# Mutating a minibinder against a dipetalogastin-like protease inhibitor

The target was serine protease inhibitor dipetalogastin-like isoform X2 from Endopterygota, or possibly one domain of it.

Target sequence: MDYTILFVLLLAATSVSCQWRQCPCPRIYSPLCASDGNTYNSPCEFHCRAHQYQSTYGYRLAVIRMDRCS

Starting binder, 92 residues: SLVAVKFAIESLKEYIWMLENQEGDEAEYREMIVEYGEEAYAASRGRIRELAAEVKAIARRVASASVSERPRYAREARRLLEELEREVAAAQ

The target site comprised a loop carrying P24, P26, I28 and S30, strand residue L32, S42 and the following helix (P43, C44, F46, H47, H51), and a second loop carrying R60 and V63 to M66. The starting binder met it mainly through helix 1. All structures and binding outcomes here were computed, not measured. Each mutant was built on, and compared with, the best design so far, called the baseline.

## E10N

Binder E10, in helix 1, hydrogen-bonded to target S30 and lay against M66. The modeled complex suggested that E10N tightened binding, and it became the baseline. N10 lacked the hydrogen bond but touched target S30, P43 and M66, while binder V3 gained contact with target V63, and binder Y29 with target P26. A shorter, uncharged side chain may have suited this partly nonpolar surface.

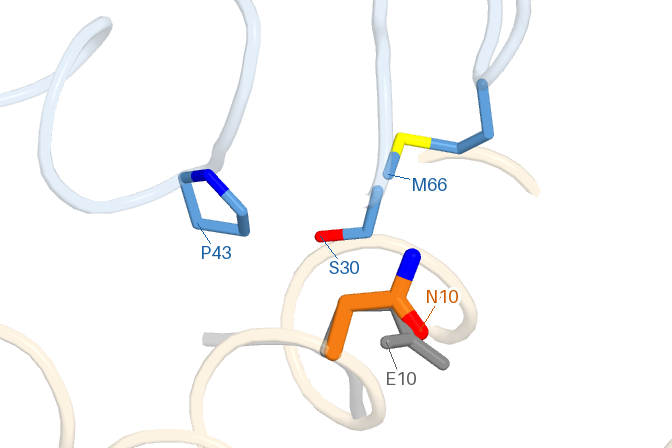
E10N beside target S30, P43 and M66, with the old side chain gray, the new one orange and target residues blue. These views use one predicted model apiece and draw its polar contacts as dashes; the description keeps to bonds found in a majority of the models.

## F7Y

Binder F7, in helix 1, sat among target L32, P43, F46, V63 and M66. The binder with F7Y was predicted to fall far short of the baseline. No reliable complex emerged, plausibly because the added hydroxyl brought bulk and polarity to a hydrophobic patch.

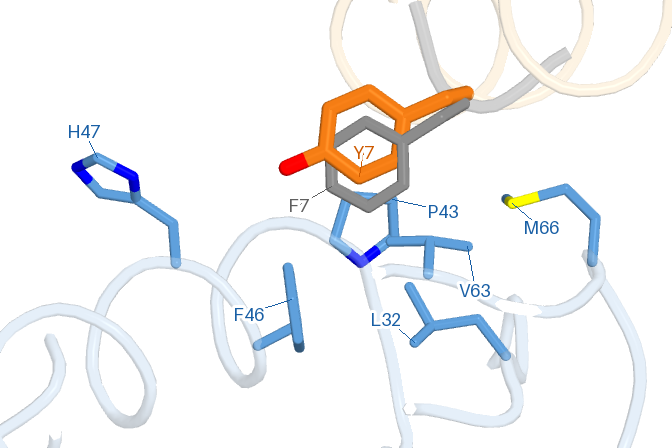
F7Y with target L32, P43, F46, H47, V63 and M66.

## V3Y/F7V

Binder V3 touched target V63 and R65, one helical turn from F7 and its hydrophobic patch. For the V3Y/F7V mutant, predicted binding was far worse. Its placement was uncertain. Valine may have underfilled the patch or tyrosine crowded the target loop, but the two effects could not be separated.

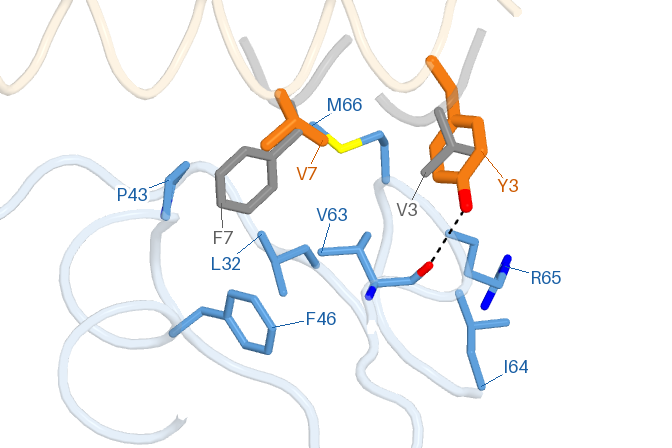
V3Y/F7V with target L32, P43, F46 and V63 to M66.

## K6V/F7N

Binder K6 rested on target M66, which neighboring F7 also touched. Modeling suggested that K6V/F7N greatly loosened binding. No dependable pose was found. A polar asparagine facing the hydrophobic patch was a plausible cause, although K6V may have contributed.

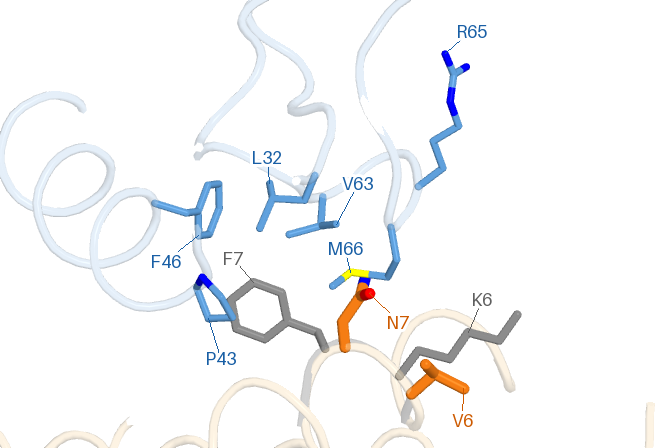
K6V/F7N, overlaid on the baseline pose, with target L32, P43, F46, V63, R65 and M66.

## W17M

Binder W17, late in helix 1, covered target P26 and I28. The binder with W17M was predicted to underperform the baseline by a wide margin. It could not be positioned reliably. Flat aromatic rings stack well on proline, and flexible methionine probably made a poor substitute.

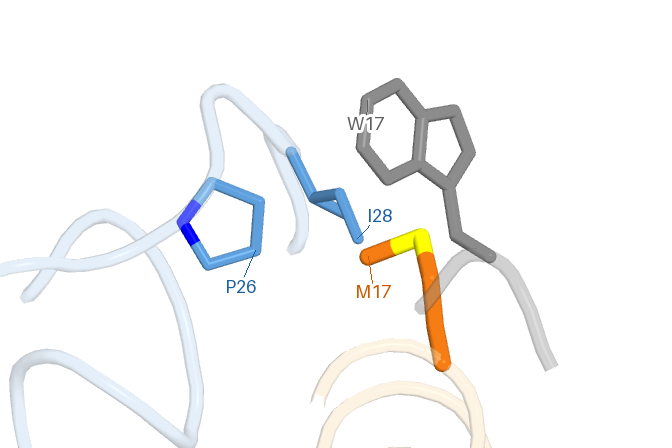
W17M beside target P26 and I28.

## E14A

Binder E14, in helix 1, touched target P26, P43 and C44 and hydrogen-bonded to S42 and the C44 backbone. For E14A, the computed interface bound far worse. No trustworthy pose remained. Alanine cannot make those side-chain hydrogen bonds, which likely anchored the binder at the start of the target helix.

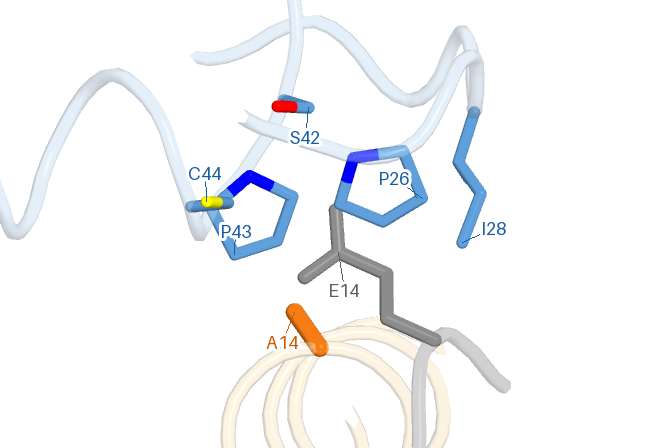
E14A with target P26, I28, S42, P43 and C44.

## N10Q

Binder N10 lay against target S30, P43 and M66. The modeled complex suggested that N10Q weakened binding. Q10 kept those contacts and hydrogen-bonded to target S30, but binder M32 lost contact with target P43. The extra methylene may have fitted less well, and the added hydrogen bond did not ensure a better result.

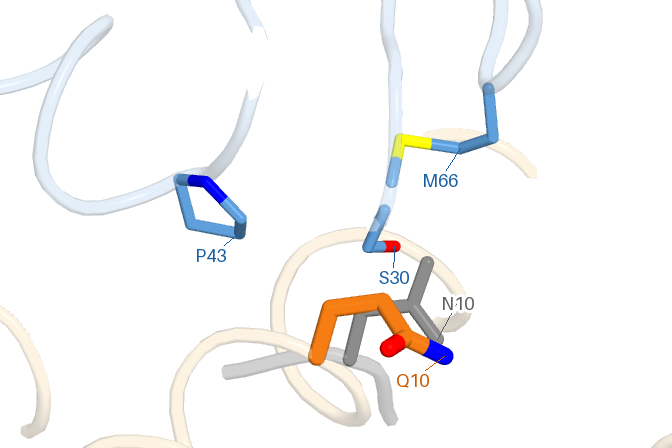
N10Q beside target S30, P43 and M66.

## Y29F

Binder Y29, in helix 2, touched target P26. The binder with Y29F was expected to bind far less well than the baseline. The prediction gave no settled complex. Only a hydroxyl was removed, and it had no identified hydrogen bond to the target, so the contacts did not explain the result.

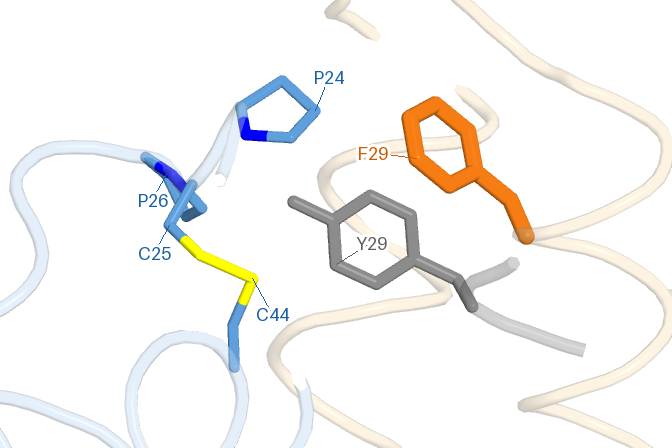
Y29F near target P24, C25, P26 and C44.

## N10L

N10L replaced the binder amide facing target S30, P43 and M66 with a similarly sized hydrocarbon. For this mutant, predicted binding was far worse. No credible pose was obtained. Together with the glutamate and glutamine results, this suggested that position 10 favored a side chain both short and polar.

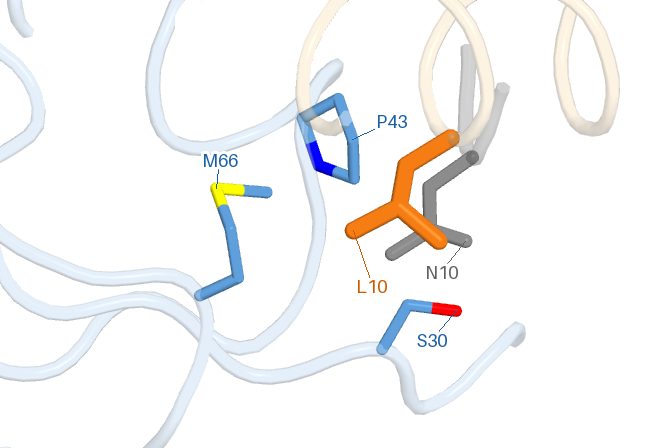
N10L beside target S30, P43 and M66.

## M32L

Binder M32, in helix 2, reached target P43, C44 and H47. The model suggested that M32L loosened binding. The leucine kept only H47, while binder Y29 lost its packing on target P26, and binder Y36 on target H47. A new hydrogen bond from binder N10 to target S30 did not compensate. Branched leucine probably lacked methionine's reach.

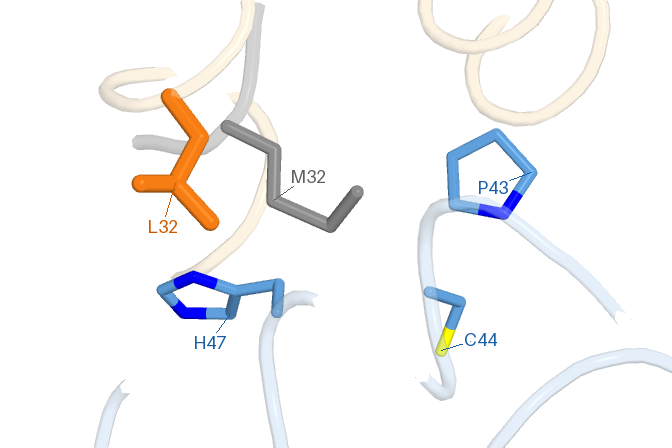
Binder M32L with target P43, C44 and H47.

## F7L

Binder F7 still occupied the patch formed by target L32, P43, F46, V63 and M66. The binder with F7L was predicted to outbind the baseline, and E10N/F7L was carried forward. L7 retained only P43, V63 and M66, but binder Y36 now packed on target F46. Binder N10 gained a hydrogen bond to target S30, and binder E35 replaced Y36 in hydrogen-bonding to target H47. The smaller, still hydrophobic residue may have let helix 2 settle more favorably.

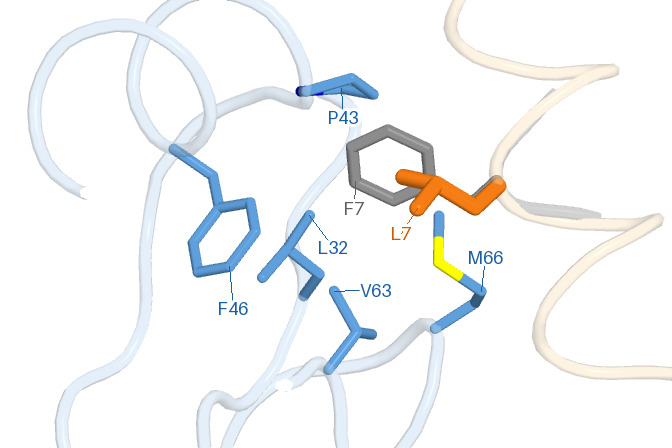
F7L with target L32, P43, F46, V63 and M66.

## Y36D

Binder Y36, in helix 2, lay against target F46 and H47. For Y36D, the modeled interface bound far worse. D36 only grazed H47. Binder L7 picked up target F46 and H47, and binder S11 hydrogen-bonded to H47, but binder N10 and Y29 lost packing. A short, charged side chain was probably poor cover for the two target rings.

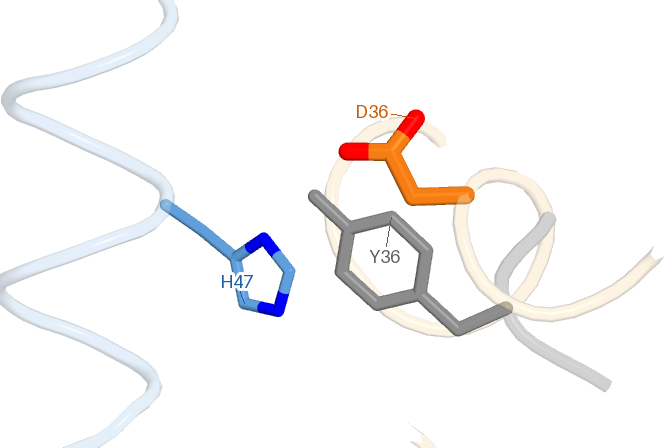
Y36D near target H47, with the baseline binder overlaid on the mutant pose.

## V3S/E14H

Binder V3 touched target V63, and binder E14 held its hydrogen bonds to target S42 and the C44 backbone. Modeling suggested that V3S/E14H sharply weakened binding. The binder had no well-defined placement. Both a nonpolar contact and a polar anchor were altered, so this mutant alone could not apportion the loss.

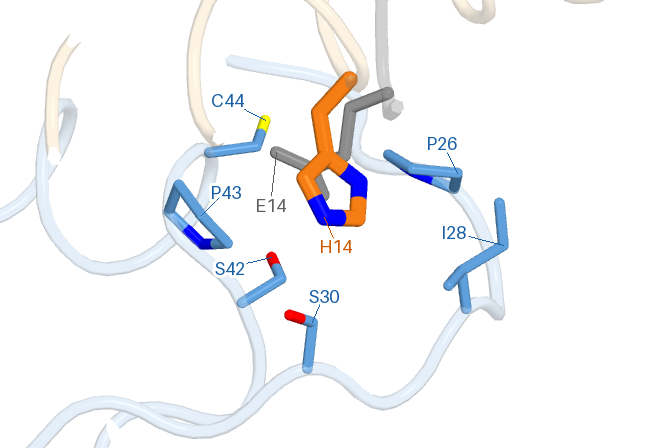
E14H in the double mutant, with target P26, I28, S30, S42, P43 and C44.

## M32N/Y36L

Binder M32 and Y36 together covered target P43, C44, F46 and H47. The binder with M32N/Y36L was predicted to trail the baseline badly. No reliable pose was found. Shortening both side chains probably uncovered the target helix, though neither mutation was tested alone.

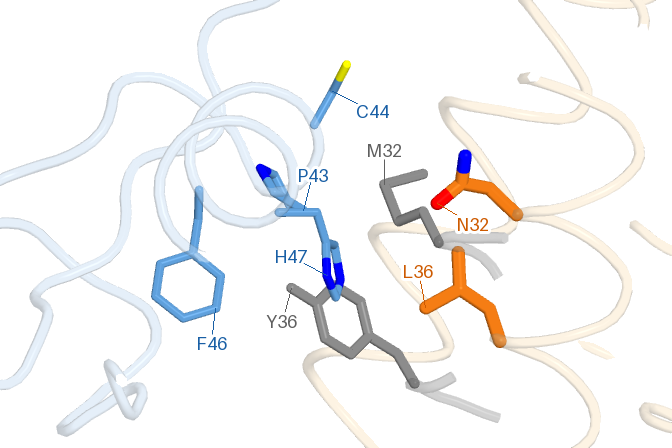
M32N/Y36L with target P43, C44, F46 and H47.

## E14H

Binder E14, hydrogen-bonded to target S42 and the C44 backbone, was next mutated to histidine alone. For E14H, computed binding was far worse. The pose was again uncertain, so V3S was not needed for such a loss. Histidine's ring presumably could not reproduce the carboxylate's hydrogen-bond geometry.

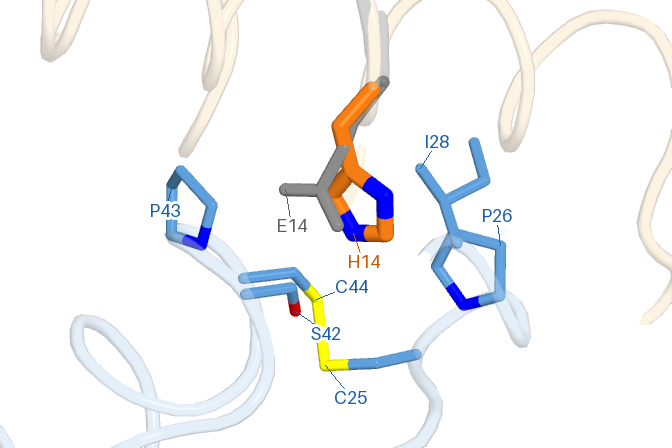
E14H, overlaid on the baseline pose, with target C25, P26, I28, S42, P43 and C44.

## V3L/Y29G

Binder V3 touched target V63, while binder Y29 touched target P26 and C44. The modeled complex suggested that V3L/Y29G greatly tightened binding, and both mutations were kept. L3 extended across target V63, I64, R65 and M66. G29 made no persistent target contact, but binder M18 and E23 moved onto target P26, and binder E14 reached target I28. Binder N10 lost target S30 and P43. Leucine's reach and the room vacated by tyrosine may both have helped, but neither was isolated.

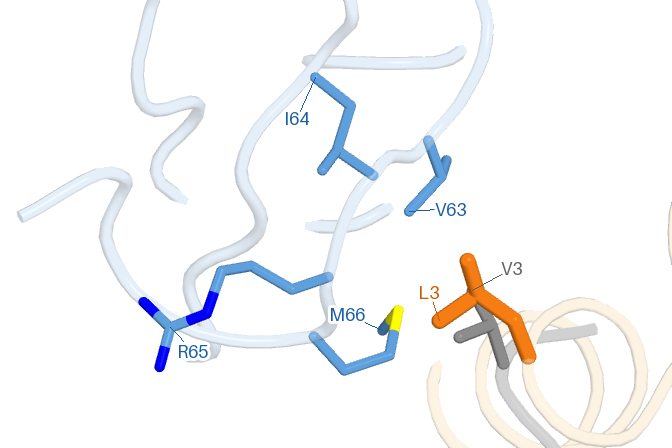
V3L in the double mutant, beside target V63, I64, R65 and M66.

## Final design

The best design overall was V3L/F7L/E10N/Y29G. It had a confidently modeled interface and was predicted to bind far better than the starting binder.

Final sequence: SLLAVKLAINSLKEYIWMLENQEGDEAEGREMIVEYGEEAYAASRGRIRELAAEVKAIARRVASASVSERPRYAREARRLLEELEREVAAAQ

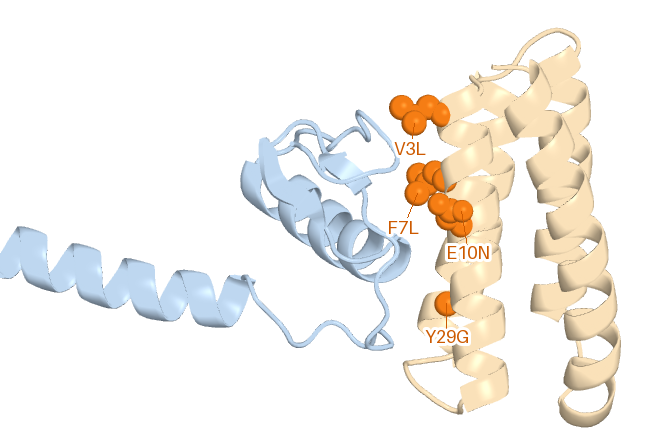
The final complex, with the target pale blue, the binder pale orange and side chains differing from the start shown as orange spheres.

## What the predictions favored

On helix 1, the predictions favored glutamate at binder position 14, hydrogen-bonded to target S42 and the C44 backbone, and tryptophan at 17 over target P26 and I28. Position 7 favored a hydrophobic residue against target P43, V63 and M66, with leucine ahead of phenylalanine. Position 10 favored short, polar asparagine, although its hydrogen bond to target S30 came and went. Leucine at 3 along target V63 to M66 and glycine at 29 were supported only as a pair.

On helix 2, long, flexible M32 and aromatic Y36 were favored over the target helix. Polar contacts bordered them in the final model, untested by mutation: binder E28 to target H47, binder E35 to target H47 and H51, and a salt bridge from binder E39 to target R60.

The predictions argued against tyrosine at binder position 7, glutamine or leucine at 10, alanine or histidine at 14, methionine at 17, phenylalanine at 29, leucine at 32 and aspartate at 36.